A glutamate on a surface loop is the most distinctive residue of this site, and all three binding loops (CDRs) of the starting nanobody touch it. The target is a C40 family peptidase from Levilactobacillus, possibly a single domain of it.

Target sequence: MGGITPAGVDCSGLVYALHRALGYAIPRDAQDQFANGYPIAPEELVAGDLVFFAQDHGTGTIHHVGLYAGNGQMIHAPKPGKKVQLAPLTTTELAPEYAGARRFWQ

Starting nanobody: QVQLVESGGGLVQAGGSLRLSCAASGRTFGISRMGWFRQAQGKEREFVATIWLKVGLTYYTNSVKGRFTISRDDATNTVYLQMNSLKPEDTAIYYCAARRKSSTDLEMYEGDVDYWGQGTQVTVSS

Predicted complex (target, then binder):
């Protein structure tokens, strides 16, 4: 479980809150967000799309999600105790774990 | 009208490193993905690694994860494969590959490749 408070936002809670602020309903946890969103190829990413990362170098359990912000960057809550930040999709820790992208809005 | 030229292959001892380069020339606009395949003697050509050129995301086959790194130089239309901790089973001809069409697939499939290089031999001795 993750929080949505300023001090305790988790990765899926952040993207959930941002979608809700724009009037879009999406699932609360990252695995359901991954399972239910419309698949997007990396070549077609636009700002607002969700980007997912998974164990087993991208093929295992989803453990992280961010919101694509354009220019190869995402907005995400990287870990408990860390603040929401803008970071490259290609950060060393997440780069080998890309699992897919999803879109909930049209 | 795209030509891919590989370089950097050679003979190296197990545990060693090599860096392969693939220079793309010609009508390279519209190429969405580049990657590497390899073919060991007597085996089918297999996917090794890919990079999505727009966003820089990468994906690797299981046997090379943590040892190989694919990267690019946008200024020169060149893609690299840094191969560390090489094993005898990495011995193969390595082929650069490029494709135009987008896909949600993590792996690049041989049938979807639009352009191939001629290959460069990598030999890892024990």
């Amino acid at each position: 479980m993750g929080g949505i408070t300023p001090a305790g936002v988790d990765c899926s809670g952040l993207v959930y809150a941002l979608h809700r602020a724009l009037g879009y309903a999406i699932p609360r946890d990252a695995q359901d967000q991954f399972a239910n969103g419309y698949p997007i190829a990396p070549e077609e990413l636009v700002a607002g799309d969700l980007v997912f990362f998974a164990q087993d170098h991208g093929t295992g359990t989803i453990h992280h999600v961010g919101l694509y912000a354009g220019n190869g960057q995402m907005i995400h809550a990287p870990k408990p105790g860390k603040k929401v930040q803008l970071a490259p999709l290609t950060t060393t820790e997440l780069a080998p774990e890309y699992a897919g992208a999803r879109r909930f809005w049209q | 009208q795209v030509q891919l030229v590989e370089s950097g292959g050679g003979l190296v001892q197990a545990g060693g490193s090599l860096r392969l380069s693939c220079a793309a020339s010609g009508r390279t606009f519209g190429i969405s993905r580049m990657g590497w395949f390899r073919q060991a003697q007597g085996k089918e050509r297999e996917f090794v690694a890919t990079i999505w050129l727009k966003v820089g995301l990468t994906y690797y086959t299981n046997s090379v994860k943590g040892r190989f790194t694919i990267s690019r130089d946008d200024a020169t239309n060149t893609v690299y494969l840094q191969m560390n901790s090489l094993k005898p089973e990495d011995t193969a001809i390595y082929y650069c590959a490029a494709r135009r069409k987008s896909s949600t697939d993590l792996e690049m499939y041989e049938g979807d490749v639009d352009y191939w290089g001629q290959g460069t031999q990598v030999t890892v001795s024990s």

All structures and effects on binding here come from computer prediction, and none has been measured in a laboratory. Numbering runs sequentially along each chain and follows no antibody scheme.

The glutamate is target Glu43, which lies between acidic Glu44 and a hydrophobic patch formed by target Pro42, Leu89 and Tyr98. Each round mutates the working design, the best binder so far.

## Round 1

Arg33Phe + Leu57Arg replaces an arginine that grazes target Glu43 and a leucine resting on target Pro42, Leu89 and Tyr98. Due to these mutations, the predicted interaction is severely undermined, and no reliable pose emerges. A charge on the hydrophobic patch is a plausible cause, though losing Arg33 may also matter.

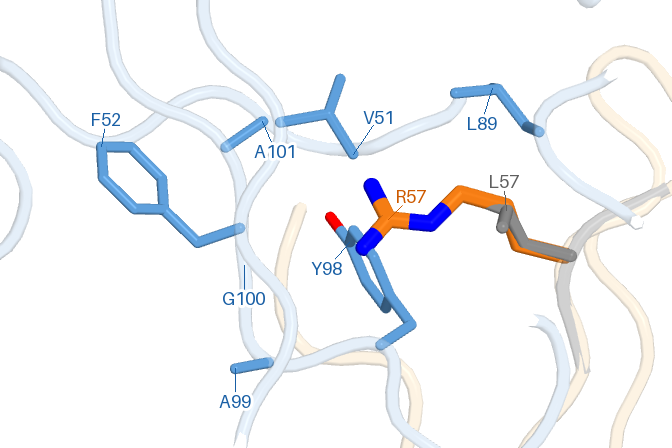
Leu57Arg overlaid on the earlier pose, with the old side chain gray, the new one orange, and target residues including Leu89 and Tyr98 blue. Throughout, dashed lines are the polar contacts of just the one model drawn; the discussion ignores those that don't recur across predictions.

## Round 2

Leu57Phe + Ser102His changes the same leucine and a CDR3 serine that touches target Glu43 and hydrogen-bonds to Glu44. If the binder takes on both, its engagement with the target will likely be enhanced, so this becomes the working design.

Phe57 keeps the leucine's partners and adds target Val51, Phe53 and Thr90, while His102 retains the serine's contacts. Elsewhere, binder Lys65 gains a salt bridge to target Asp56, and binder Thr58 a backbone hydrogen bond to target Ala95. The ring at 57 probably covers the patch more fully, although either mutation could contribute.

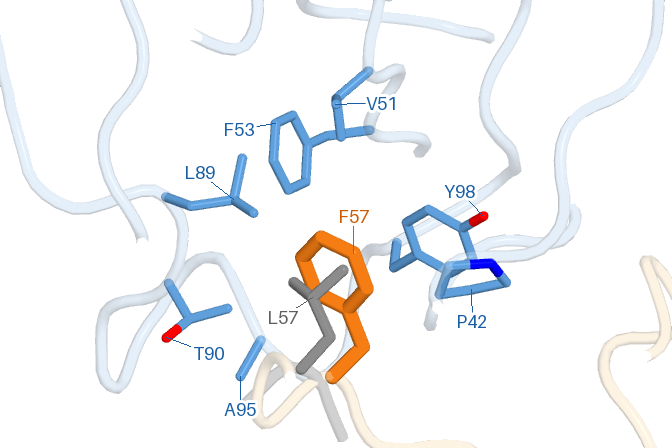
Leu57Phe among target Pro42, Val51, Phe53, Leu89 and Tyr98.

## Round 3

In CDR2, Gly56 brushes target Thr90 and Ala95, and Thr58 bonds to the latter's backbone. The Gly56Lys + Thr58Ser variant, built from the working design, is predicted to be much the weaker binder. It cannot be placed with confidence. Lysine may crowd a turn that needs glycine's flexibility, or serine may support the loop less well.

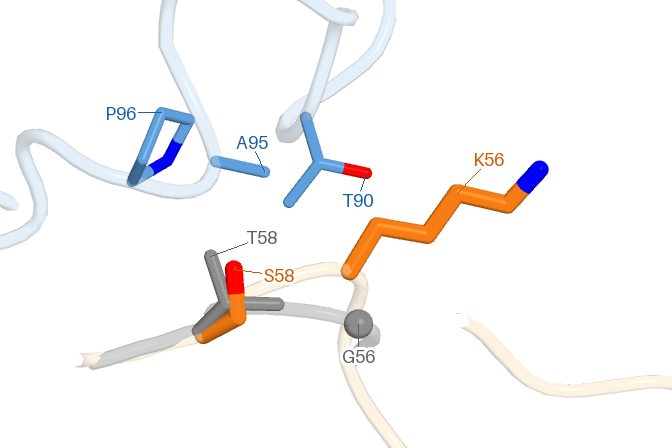
Gly56Lys and Thr58Ser overlaid on the earlier pose, near target Thr90, Ala95 and Pro96.

## Round 4

Gly56Asn + Lys101Gln alters that glycine and a CDR3 lysine in marginal contact with target Glu43. Once these mutations are made, the binder is expected to grip far more loosely than the working design. Again there is no dependable pose. The two substitutions at 56 suggest that glycine suits this spot, though neither is tested alone.

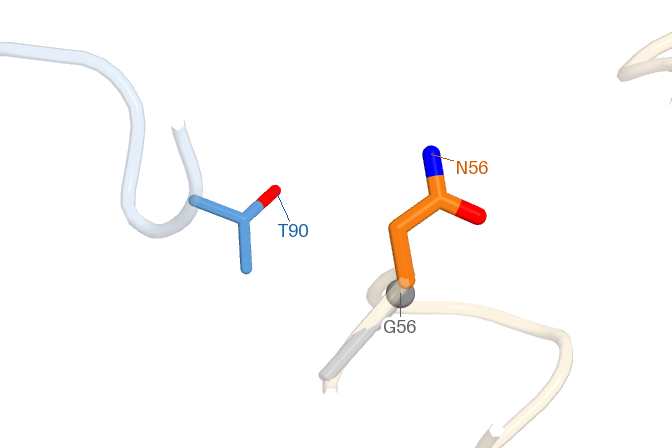
Gly56Asn overlaid on the earlier pose, beside target Thr90.

## Round 5

Binder Thr58 bonds to the backbone of target Ala95, and binder Tyr59 lies against target Thr59. Thr58Tyr + Tyr59Asn is expected to weaken binding greatly. Tyr58 rests on target Ala95 and Pro96 without the backbone bond, and Asn59 only skims target His57. Binder Trp52 and Phe57 also lose some packing, which suggests that CDR2 shifts.

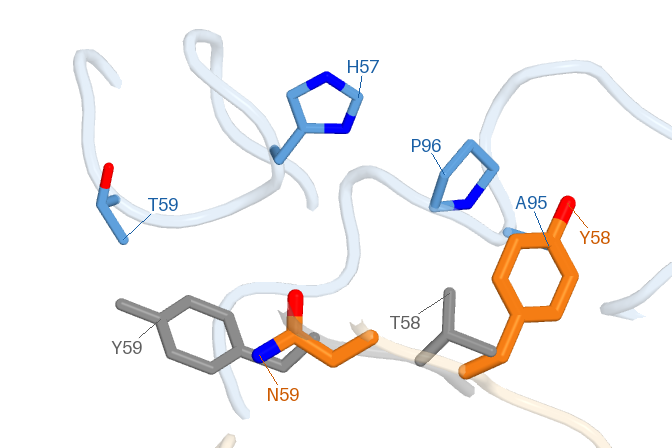
Thr58Tyr and Tyr59Asn with target His57, Thr59, Ala95 and Pro96.

## Round 6

Arg99Gln + His102Ser replaces an arginine with no lasting target contact and the histidine against target Glu43 and Glu44. Due to this pair, the modelled interaction is badly undermined. Ser102 still reaches both glutamates, but binder Ser32 loses its hydrogen bond to Glu43 and binder Trp52 its packing there. The contacts hardly explain so large a drop; Arg99 may help shape CDR3.

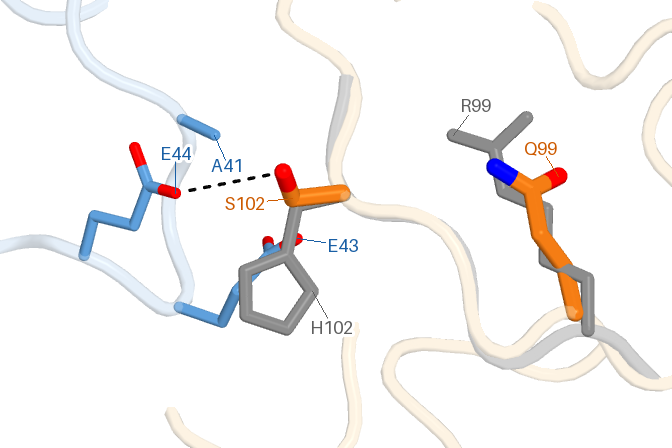
Arg99Gln and His102Ser with target Ala41, Glu43 and Glu44.

## Round 7

Trp52Val + Val55Tyr redistributes bulk within CDR2. Trp52 touches target Pro42, Glu43 and Tyr98, while Val55 touches target Leu89 and bonds through its backbone to Thr90. If the binder adopts both, its engagement is predicted to be enhanced, and the pair is carried forward into the working design.

Tyr55 lies against target Leu45, Tyr68, Gly72 and Leu89 and hydrogen-bonds to Tyr68. Val52 keeps target Pro42 and Glu43. Binder Arg33 gains a salt bridge to that glutamate as binder Lys54 lets go of it. The surface newly covered by tyrosine probably outweighs what tryptophan gives up, though the two effects are not separated.

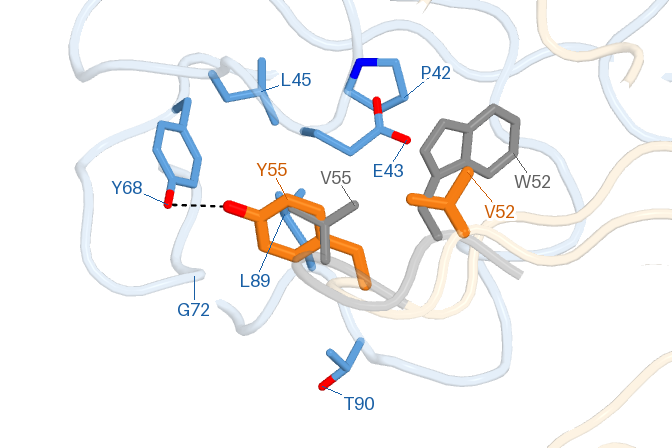
Trp52Val and Val55Tyr with target Pro42, Glu43, Leu45, Tyr68 and Leu89.

## Round 8

Binder Ser32 touches target Glu43, and Phe57 now sits on target Pro42, Leu89, Ala95 and Tyr98. The Ser32Phe + Phe57Tyr variant is computed to be a far weaker binder than the new working design. No trustworthy pose results. Burying a hydroxyl at 57 may be costly, or a ring at 32 may crowd the glutamate.

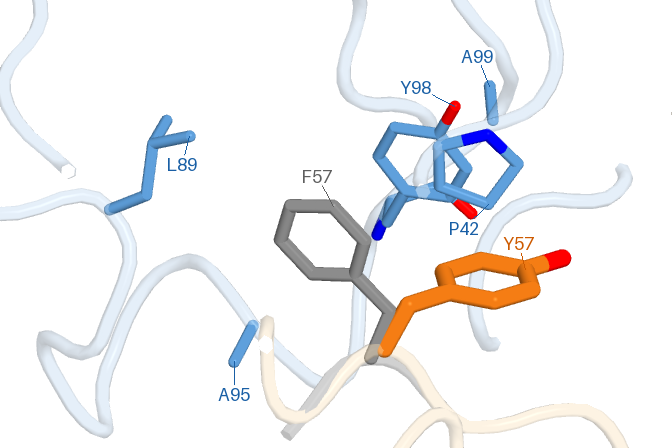
Phe57Tyr overlaid on the earlier pose, among target Pro42, Leu89, Ala95 and Tyr98.

## Round 9

Tyr55Val + Leu106Trp removes the tyrosine bonded to target Tyr68 and enlarges a CDR3 leucine that touches target Tyr98. Once both are made, the predicted grip is much looser than the working design's. Val55 reaches only target Pro42, and Trp106 meets target Pro42 and Tyr98. The salt bridge from binder Lys65 also disappears. Extra bulk at 106 apparently cannot make up for the missing tyrosine.

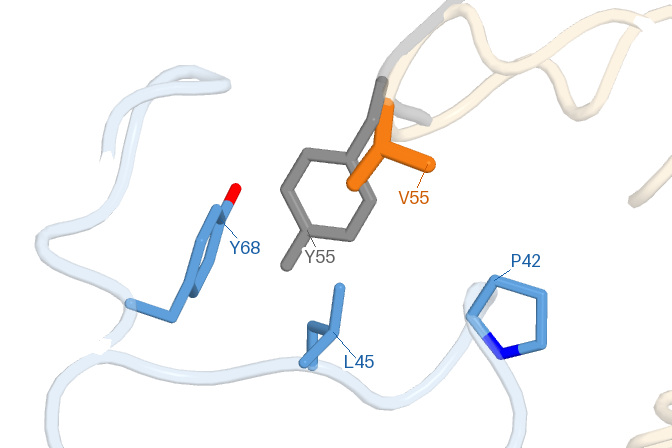
Tyr55Val near target Pro42, Leu45 and Tyr68, with the earlier binder overlaid on the new pose.

## Round 10

Binder Ser32 sits against target Glu43, and Tyr55 hydrogen-bonds to target Tyr68. Ser32Lys + Tyr55Phe is expected to weaken binding. Lys32 touches the glutamate without forming a salt bridge. Phe55 keeps most of the ring's packing and adds target Pro42, but loses target Gly72 and the hydrogen bond. This points to a role for the hydroxyl, though lysine may share the cost.

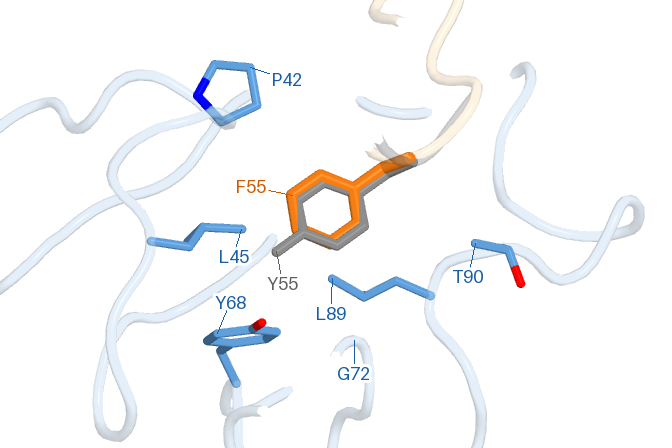
Tyr55Phe among target Pro42, Leu45, Tyr68, Gly72 and Leu89.

## Round 11

Tyr55Val + Phe57Leu reverts both CDR2 rings, which together cover the target from Tyr68 across Leu89 to Tyr98. Due to these reversions, the computed interaction is undermined. Val55 makes only glancing contacts, Leu57 holds only target Tyr98, and binder Tyr59 and Lys65 lose contacts too. The smaller side chains seem unable to span the hydrophobic surface.

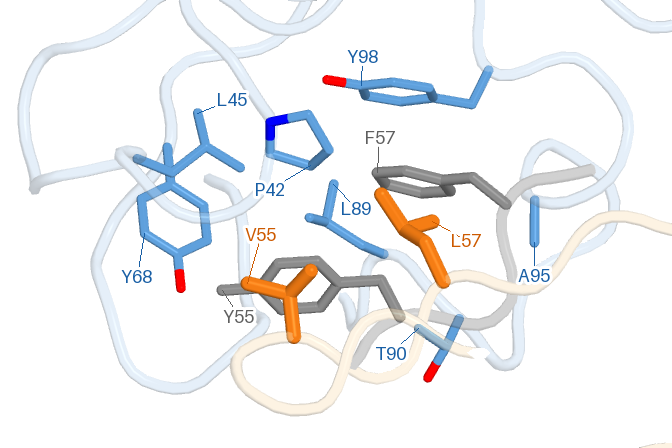
Tyr55Val and Phe57Leu with target Pro42, Leu45, Tyr68, Leu89 and Tyr98.

## Round 12

Ser32Val + Phe57His changes the serine beside target Glu43 and the ring on target Pro42, Leu89, Ala95 and Tyr98. If the binder takes these on, its modelled engagement will likely be greatly impaired. Its placement becomes uncertain. Histidine may be too polar for the patch, and branched valine may fit poorly beside the glutamate.

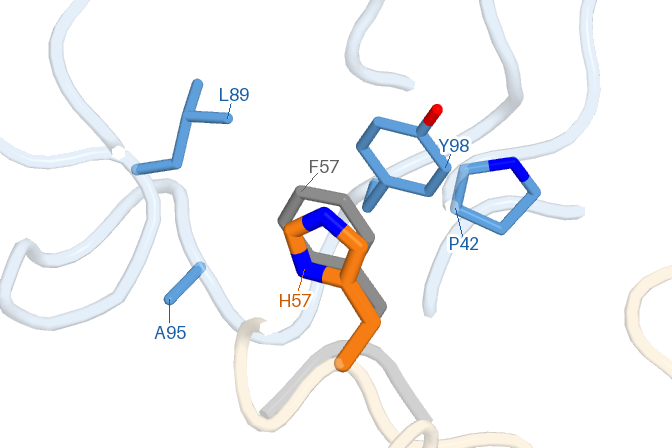
Phe57His with target Pro42, Leu89, Ala95 and Tyr98.

## Round 13

Binder Tyr55 and His102 hydrogen-bond to target Tyr68 and Glu44, respectively. Built from the working design, the Tyr55Leu + His102Arg variant is predicted to be the weaker binder. Leu55 touches only target Leu45, and Arg102 lies against target Glu43 and Glu44 with no hydrogen bond or salt bridge. A nearby positive charge seems not to replace well-aligned bonds and ring packing.

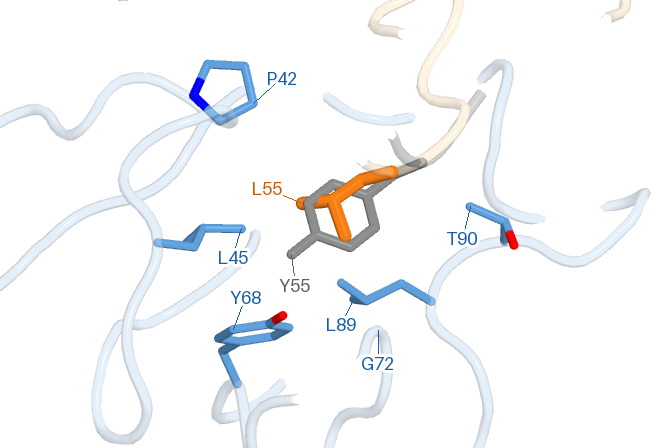
Tyr55Leu among target Leu45, Tyr68, Gly72 and Leu89.

## Round 14

Val52Pro + Tyr55Phe alters the valine on target Pro42 and Glu43 and the tyrosine bonded to target Tyr68. Once these are made, the binder is expected to hold far more loosely than the working design. No convincing pose is found. Since the Phe55 variant of round 10 suffers less, proline may be distorting the CDR2 backbone.

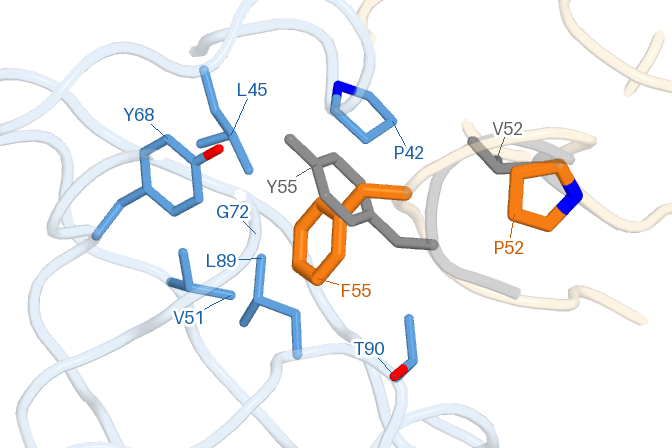
Val52Pro and Tyr55Phe overlaid on the earlier pose, near target Pro42, Leu45 and Tyr68.

## Round 15

Binder Val52 and Phe57 both touch target Pro42, with the ring extending across the hydrophobic patch. Val52Lys + Phe57Met is expected to weaken binding sharply. The complex has no reliable arrangement. Lysine may bring charge into a partly buried spot, while flexible methionine lacks the ring's flat face.

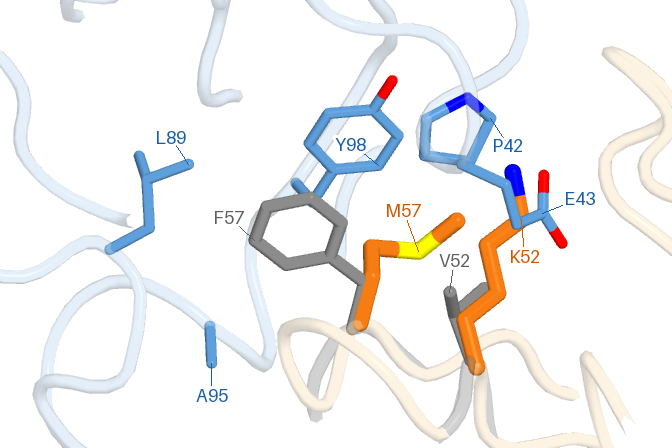
Val52Lys and Phe57Met overlaid on the earlier pose, near target Pro42, Glu43, Leu89 and Tyr98.

## Round 16

Ile31Thr + Phe57Leu changes a CDR1 residue without a steady target partner and the ring on target Pro42, Leu89, Ala95 and Tyr98. Due to these mutations, the predicted interaction is undermined. Thr31 also stays clear of the target, and Leu57 keeps only Tyr98. Reduced packing at 57 is the likelier cause, consistent with rounds 2 and 11.

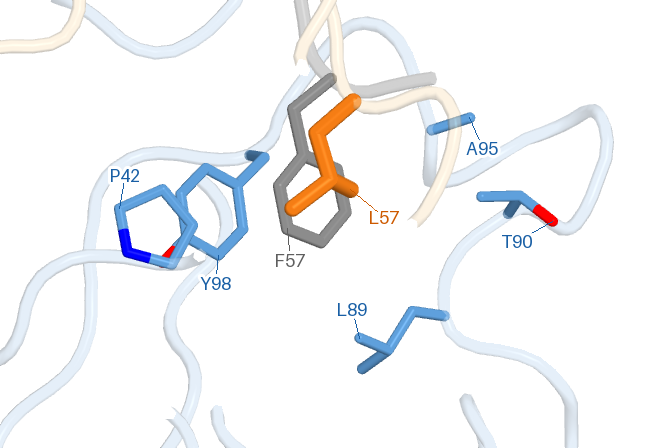
Phe57Leu among target Pro42, Leu89, Ala95 and Tyr98.

## Round 17

Tyr55Ile + His102Ser replaces the residues bonded to target Tyr68 and Glu44. If the binder takes on this pair, its engagement is predicted to be heavily impaired. Ile55 touches only target Pro42, and binder Phe57 loses target Ala95. Ser102 keeps the hydrogen bond to Glu44 but not the packing against it. Thinner contact in two loops at once may explain the drop.

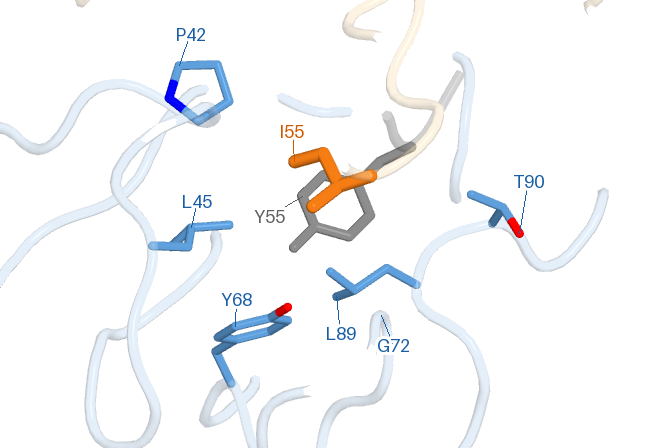
Tyr55Ile with target Pro42, Leu45, Tyr68 and Leu89.

## Round 18

Binder Arg33 forms a salt bridge with target Glu43, and His102 hydrogen-bonds to target Glu44. The Arg33Glu + His102Met variant is computed to be far weaker toward the target than the working design. It yields no credible pose. Glu33 probably repels the acidic loop, and methionine cannot donate histidine's hydrogen bond.

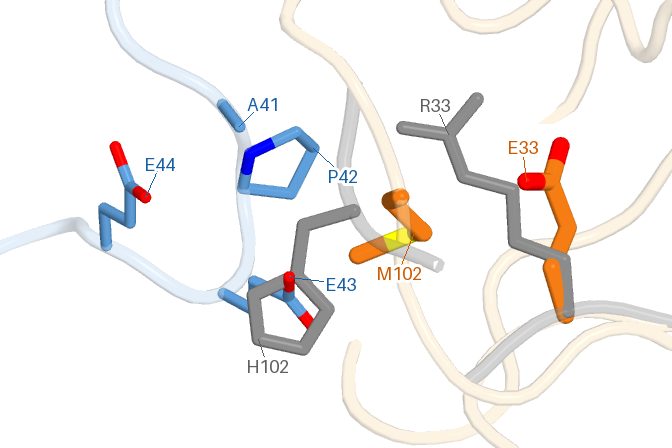
Arg33Glu and His102Met overlaid on the earlier pose, near target Ala41, Pro42, Glu43 and Glu44.

## The resulting design

The best design is that of round 7, carrying Trp52Val + Val55Tyr + Leu57Phe + Ser102His. It is predicted to bind far better than the starting nanobody, and its interface is modelled with confidence.

Final sequence: QVQLVESGGGLVQAGGSLRLSCAASGRTFGISRMGWFRQAQGKEREFVATIVLKYGFTYYTNSVKGRFTISRDDATNTVYLQMNSLKPEDTAIYYCAARRKHSTDLEMYEGDVDYWGQGTQVTVSS

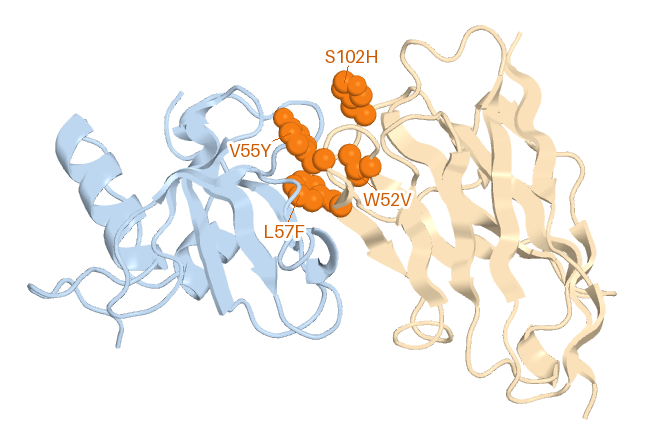
The whole final complex, with the target pale blue, the binder pale orange and the side chains that differ from the start as orange spheres.

## What this target wants

The predictions favor two CDR2 rings on the target's hydrophobic surface. Binder position 55 does best with tyrosine, which lies against target Leu45, Gly72 and Leu89 and hydrogen-bonds to Tyr68. Position 57 does best with phenylalanine, spread over target Pro42, Leu89, Ala95 and Tyr98. A compact valine at 52 fits alongside them.

At the acidic loop, they favor partners that make specific bonds: binder Arg33 for target Glu43 and binder His102 for target Glu44, with a small serine at 32. Around this core, binder Tyr59 meets target Thr59, binder Lys65 pairs with target Asp56, binder Thr104 covers target Pro39 to Ala41, and binder Leu106 touches target Tyr98.

Because the mutations come in pairs, each preference is an inference. The predictions argue against aliphatic residues at binder position 55, smaller or more polar ones at 57, proline or lysine at 52, larger side chains at 32 and an acid at 33. They also favor leaving binder Gly56, Thr58, Tyr59 and Arg99 in place.